Minibinder variants against the arginine repressor

The target is the arginine repressor from the Terrabacteria group: MSGRRAGRQCSRRQHEPLRATAHHHARPDRSSAEDNARGREVTVTKGQRHRAILDVVNRGAVHTQQEIAEALARRGLQATQATISRDIQELGLVRSGAGYRSAAALVRELVLSVEFVSPVAVIRTPPGTANLVARRIDEAALPGVAGTVAGDDTIIAVLRRPSAGKALKELLANAG

The starting binder is: DRYFDVEFEGEPALIIDMKNHPGRPPRIAIVLVKGNKVRIIIFVYDKSLDRFVPLQEKHFELDN

Predicted starting complex, target first:
Amino acid sequence: MSGRRAGRQCSRRQHEPLRATAHHHARPDRSSAEDNARGREVTVTKGQRHRAILDVVNRGAVHTQQEIAEALARRGLQATQATISRDIQELGLVRSGAGYRSAAALVRELVLSVEFVSPVAVIRTPPGTANLVARRIDEAALPGVAGTVAGDDTIIAVLRRPSAGKALKELLANAG
Amino acid sequence: DRYFDVEFEGEPALIIDMKNHPGRPPRIAIVLVKGNKVRIIIFVYDKSLDRFVPLQEKHFELDN
Repeated sequence: MSGRRAGRQCSRRQHEPLRATAHHHARPDRSSAEDNARGREVTVTKGQRHRAILDVVNRGAVHTQQEIAEALARRGLQATQATISRDIQELGLVRSGAGYRSAAALVRELVLSVEFVSPVAVIRTPPGTANLVARRIDEAALPGVAGTVAGDDTIIAVLRRPSAGKALKELLANAG
Repeated sequence: DRYFDVEFEGEPALIIDMKNHPGRPPRIAIVLVKGNKVRIIIFVYDKSLDRFVPLQEKHFELDN
């Protein structure tokens, strides 16, 4: 079973509250108090943090949430493990023997080539993996992609217009 | 990754080799474009008939 997956990250809605009656949450760290931020700026947006997490995992070799947190701290980005856990869920990161990986990076590793023959793109993958790549394309819901047909190692993506090829190639961004 | 410009049912078409896993019958796709409509027909090799037979067909629309 291939453990490699790739795709673009998506924001996710937050979770519903679990059944809780009067329970205590762990205290946020002290730095979450609203200090007078004028002297210390700080708020890293969720988008900036998500981009940094993706960069960290795409460089490879992080196997735990704490390793992600330490890598972020080396970039000047502080986040609690609870925040990183939610970010992992929202980004759709998967964990394998090679550590955390983004779905986008995994799809990129499975794309061997992309050729455009209007009005289609022909995408080659290793044997047995075309359906995984096609599913990631469908999940991206690219407006200019009308749909896909997948075989075992080949995907035909139908482009509503030629300009859709750029977005598709960027989603799959490995084989150029 | 072989493409051929041919005619199919009187229309220009592409034939794409959709190679399957080893041990599975070969498949090809014929892609037909007429106006803004795209029709993709997948054929699979049928060993007992010694020919390609249609397996599935999908239709899509392009922007005008």

All structures and binding outcomes here are computed predictions, not measurements.

The first step sets Asp17 to Gly plus Asp63 to Pro against the starting binder, and predicted binding heavily favors the start. Binder Asp17 has a backbone hydrogen bond to target Arg124, while Asp63 pairs backbones with target Arg160 and forms a salt bridge with Arg161. The variant has no reliable placement, so neither substitution can be singled out.

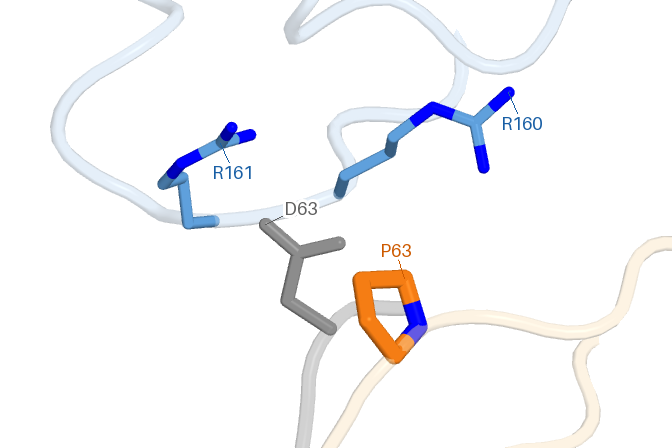
Asp63 to Pro near target Arg160 and Arg161, with the old side chain gray, the new one orange and target residues blue. Each close-up shows one of several predicted models, with close polar atoms joined by dashes; a bond that most other predictions lack is treated as absent in the text.

Met18 to Val with Ile40 to Tyr greatly weakens predicted affinity. The original side chains both lie against target Ile156, with Met18 also reaching the target's Thr154 and Ile40 its Val149. No dependable complex emerges. Shortening one side chain while enlarging the other may spoil their fit to this largely nonpolar surface.

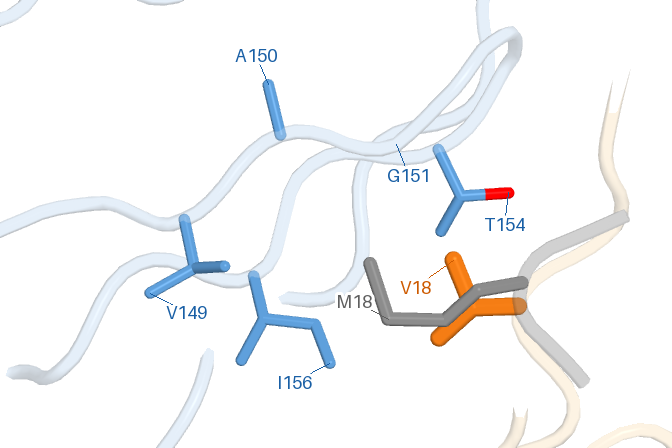
Met18 to Val with target Val149, Ala150, Gly151, Thr154 and Ile156.

For the Asp1 to Tyr variant, we'd expect weaker binding than for the current lead, still the starting design. Asp1 only grazes target Glu115 and Arg124, whereas the tyrosine rests against Arg124. That added contact does not explain the loss.

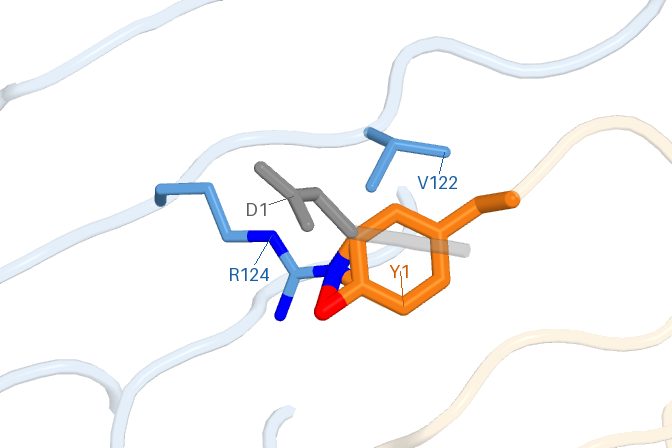
Asp1 to Tyr near target Val122 and Arg124, with the old binder overlaid on the new pose.

Carrying Tyr3 to Ile, the binder is predicted to bind far better, and this variant becomes the current lead. In the binder's first strand, Tyr3 hydrogen-bonds to target Glu115 and touches Val117. Isoleucine gives up the hydrogen bond, stays against Glu115 and reaches target Val122. The binder shifts, and its Arg2 gains a salt bridge with target Asp153. A compact, branched hydrophobe probably sits better on these valine-rich strands than a long aromatic.

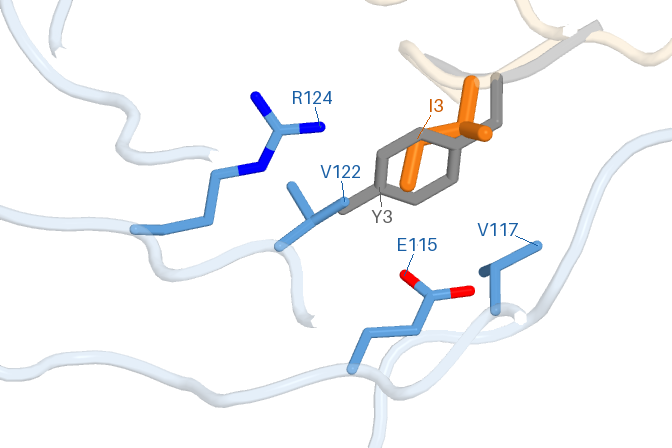
Tyr3 to Ile with target Glu115, Val117, Val122 and Arg124, the old binder overlaid on the new pose.

In the variant with Arg2 to Lys and Ile3 to Thr, the modelled interaction is weakened. Lys2 lacks the arginine's salt bridge to target Asp153 and hydrogen bond to Thr154, and the more polar Thr3 keeps no lasting contact. The binder moves, bringing its Phe4 onto target Pro119 and its His21 onto target Asp152, apparently without making up the loss.

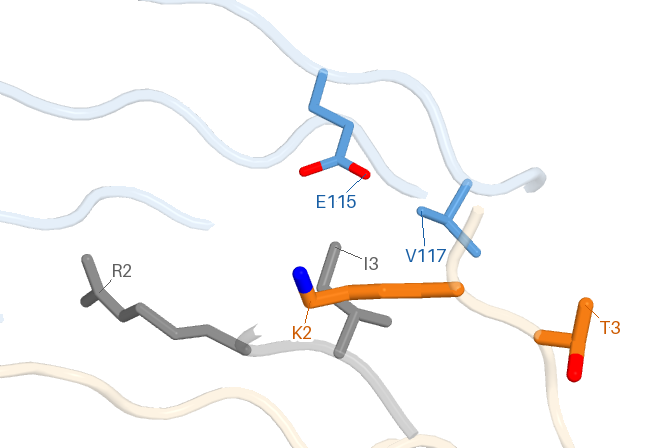
Arg2 to Lys and Ile3 to Thr near target Glu115 and Val117, the old binder overlaid on the new pose.

Ile15 to Leu against the current lead is about a tie in predicted binding. Neither side chain at this second-strand position holds onto the target. Binder His21 meets target Asp152 as the pose adjusts, but the substitution is not kept.

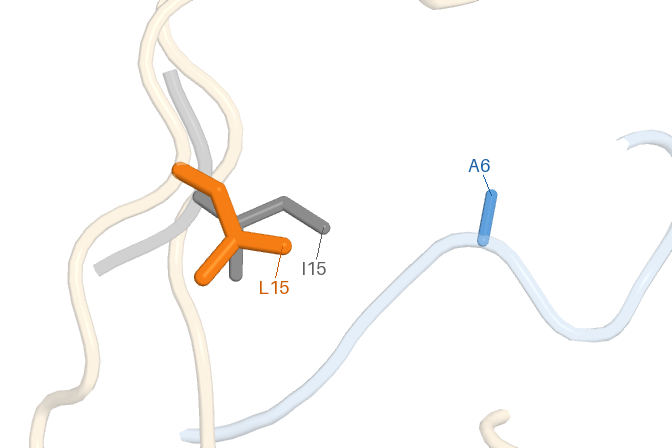
Ile15 to Leu with target Ala6.

Asp5 to Gln with Asp63 to Tyr weakens predicted affinity. Gln5 gains contact with target Val117, and binder His21 with target Pro127. Tyr63, however, only brushes target Arg160, losing the backbone hydrogen bond there and the salt bridge to Arg161. Removing an acid from this basic target loop is a plausible cause, though the step does not isolate it.

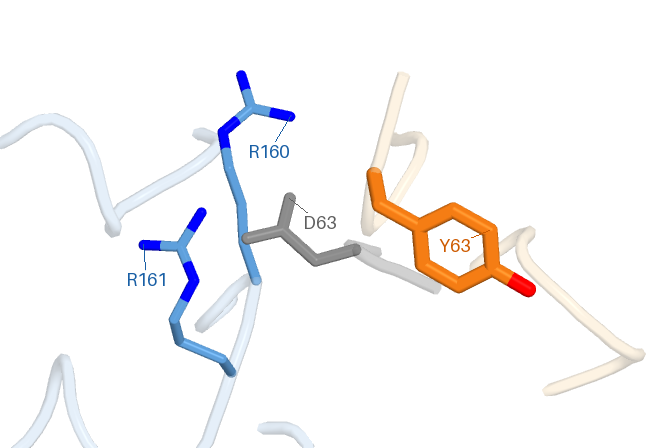
Asp63 to Tyr with target Arg160 and Arg161.

For Ile3 to His with Ile16 to His, we'd expect binding to be far weaker than the current lead's. Both isoleucines cover target Val122, and Ile16 also meets target Ile156. The variant cannot be placed with confidence. Polar rings probably suit this hydrophobic patch poorly, but each one's share is unknown.

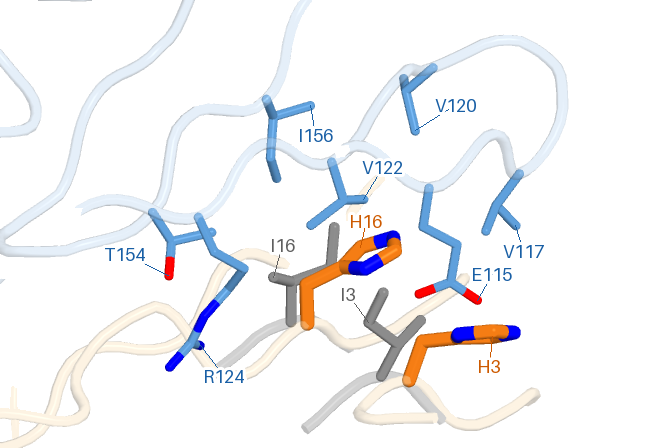
Ile3 to His and Ile16 to His with target residues including Val117, Val122 and Ile156.

Carrying Arg2 to Gln and Met18 to Ser, the binder is predicted to bind worse than the current lead. Neutral Gln2 cannot keep the salt bridge to target Asp153, and little Ser18 loses the methionine's packing against target Thr154 and Ile156. In the shifted complex, binder Lys19 and His21 form hydrogen bonds to target Asp153, which seem an inadequate replacement.

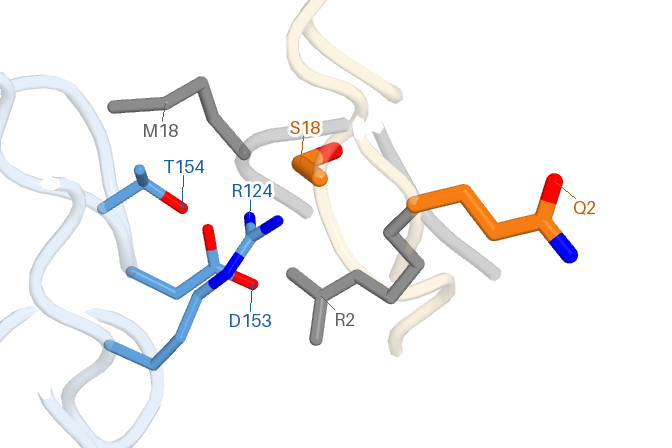
Arg2 to Gln and Met18 to Ser near target Arg124, Asp153 and Thr154, the old binder overlaid on the new pose.

In the variant with Ile3 to Tyr and His21 to Gln, the computed interaction is greatly weakened. Tyr3 touches target Val117 in place of Glu115 and Val122, while Gln21 settles against target Asp152, which the histidine only skims. Since tyrosine and isoleucine have already been compared alone at position 3, the returning tyrosine is the likelier cause.

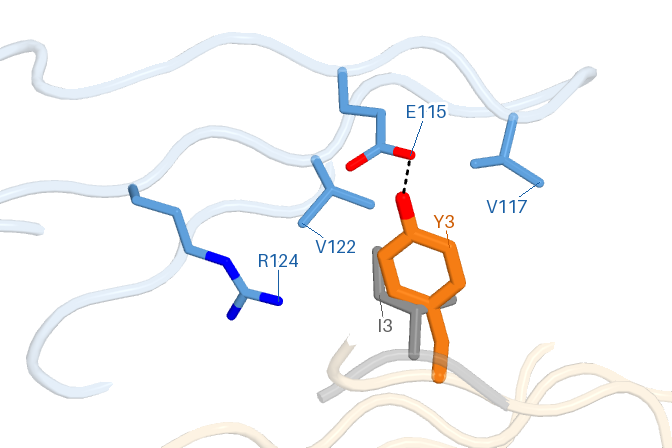
Ile3 to Tyr with target Glu115, Val117, Val122 and Arg124.

Phe4 to Tyr against the current lead comes out roughly even in predicted binding. Neither ring engages the target consistently, which may be why the added hydroxyl matters little. Binder Asp1 picks up a backbone hydrogen bond to target Arg124, but the lead stays unchanged.

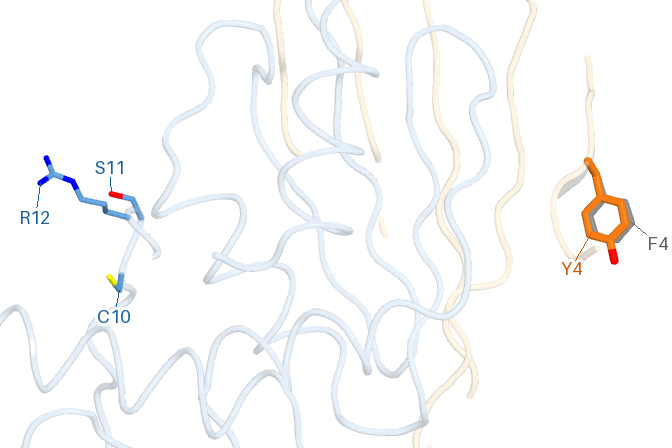
Phe4 to Tyr with target Cys10, Ser11 and Arg12.

Phe4 to Tyr with Asp63 to Pro lowers predicted affinity. Tyr4 again makes no steady contact and is neutral alone, so the proline is probably responsible. It still lies against target Arg160, but has neither a backbone NH to donate nor a charge. The backbone hydrogen bond and the salt bridge to target Arg161 both disappear, and binder Phe60 leaves target Val149.

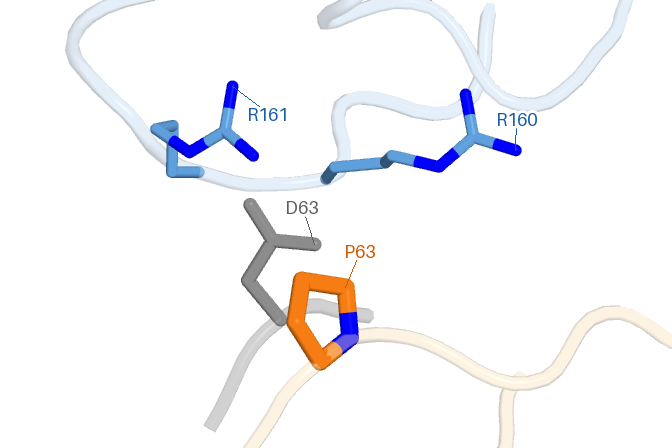
Asp63 to Pro with target Arg160 and Arg161.

For Asn20 to Arg with Arg27 to Leu, we'd expect stronger binding, and both substitutions join Ile3 in the current lead. Asn20 hardly reaches target Asp152, and Arg20 has no stable partner. In the third strand, Leu27 rests on target Gly151, where Arg27 makes no lasting contact. The binder also shifts its Met18 onto target Val149 and its His21 onto target Pro127. Leucine may extend the binder's hydrophobic face, but neither substitution is tested alone.

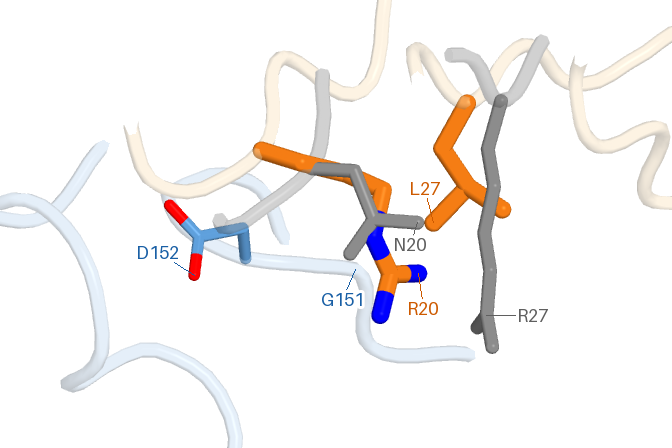
Asn20 to Arg and Arg27 to Leu with target Gly151 and Asp152.

Carrying Tyr45 to Phe, the binder is predicted to bind much like the current lead. This fourth-strand position has no persistent target contact with or without its hydroxyl, and Tyr45 stays.

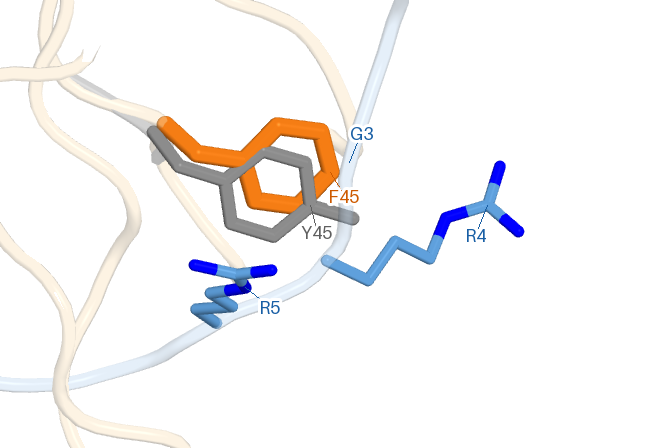
Tyr45 to Phe with target Gly3, Arg4 and Arg5, the old binder overlaid on the new pose.

In the Leu14 to Tyr variant, the modelled interaction is weakened. Tyrosine keeps the contact with target Val117 and adds a hydrogen bond to the backbone of target Ser118. Elsewhere, binder Met18 loses target Val149 and Ala150, suggesting that accommodating the larger ring costs more in packing than the new bond returns.

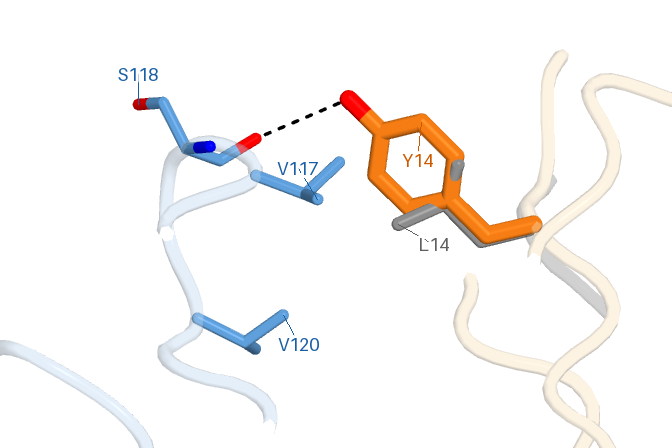
Leu14 to Tyr with target Val117, Ser118 and Val120.

With Val33 to Glu plus Phe60 to Leu set against the current lead, the predicted advantage goes to the lead. Glu33 still touches target Pro119, but puts a charge beside that nonpolar ring. Leu60 keeps target Ala146, Gly147 and Val158 while falling short of Val149. Binder Met18 also loses that valine, although binder Lys58 gains it and hydrogen-bonds to the target's Thr148 backbone. Either substitution could account for the decline.

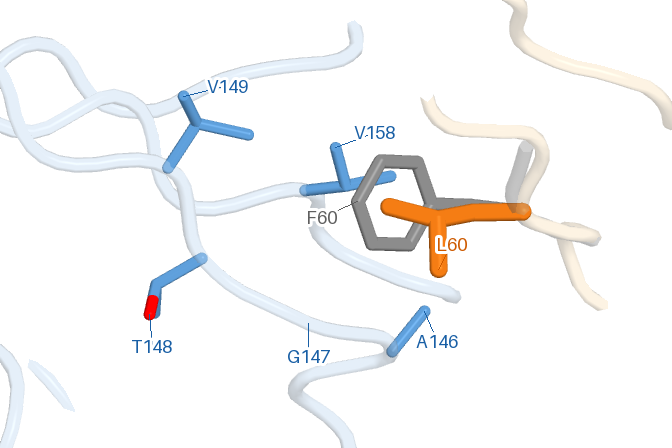
Phe60 to Leu with target Ala146, Gly147, Thr148, Val149 and Val158.

Ile15 to Leu, now made on the updated lead, leaves predicted affinity about as it is and is not kept. Position 15 again lacks a steady contact. Binder Met18 trades packing against target Val149 and Ala150 for a backbone hydrogen bond with Asp153.

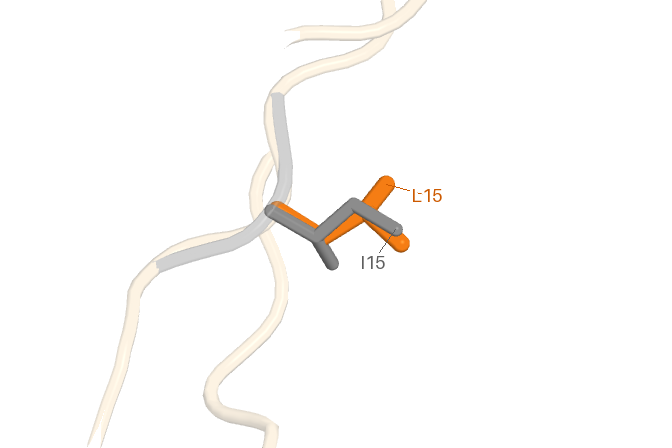
Ile15 to Leu, with no target residue near enough to draw.

The best design overall carries Tyr3 to Ile, Asn20 to Arg and Arg27 to Leu. It has a confidently modelled interface and is predicted to bind far better than the start.

Its sequence is: DRIFDVEFEGEPALIIDMKRHPGRPPLIAIVLVKGNKVRIIIFVYDKSLDRFVPLQEKHFELDN

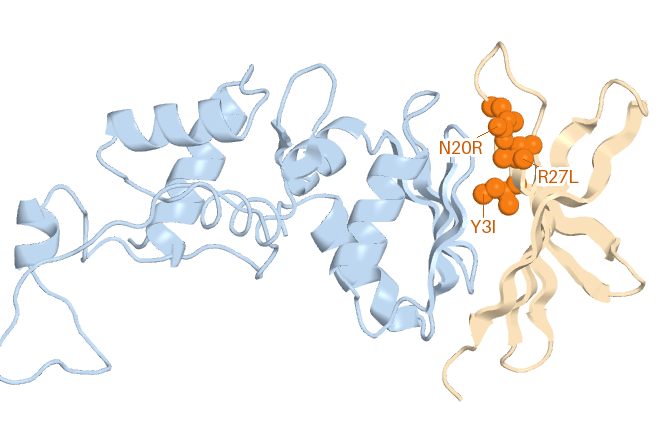
The final complex, with the target pale blue, the binder pale orange and side chains that differ from the start as orange spheres.

The predictions favor a hydrophobic binder face across the target's strands. Binder Ile3, Leu14 and Ile16 cover target Val117, Val122 and Ile156, and the clearest evidence is that branched aliphatic side chains beat tyrosine at positions 3 and 14. Binder Met18, Leu27, Ile40 and Phe60 cover the target surface around Val149, Gly151, Ile156 and Val158. Paired substitutions suggest keeping a long nonpolar side chain at 18, aliphatic ones at 27 and 40, and an aromatic at 60.

At the edges, the predictions favor complementary charges, with binder Arg2 facing target Asp153 and binder Asp63 facing target Arg160 and Arg161. They disfavor designs that put polar residues in the hydrophobic face, replace Asp63 with proline or tyrosine, or gain a hydrogen bond at the expense of packing. Conservative substitutions at binder positions 4, 15 and 45 make little predicted difference.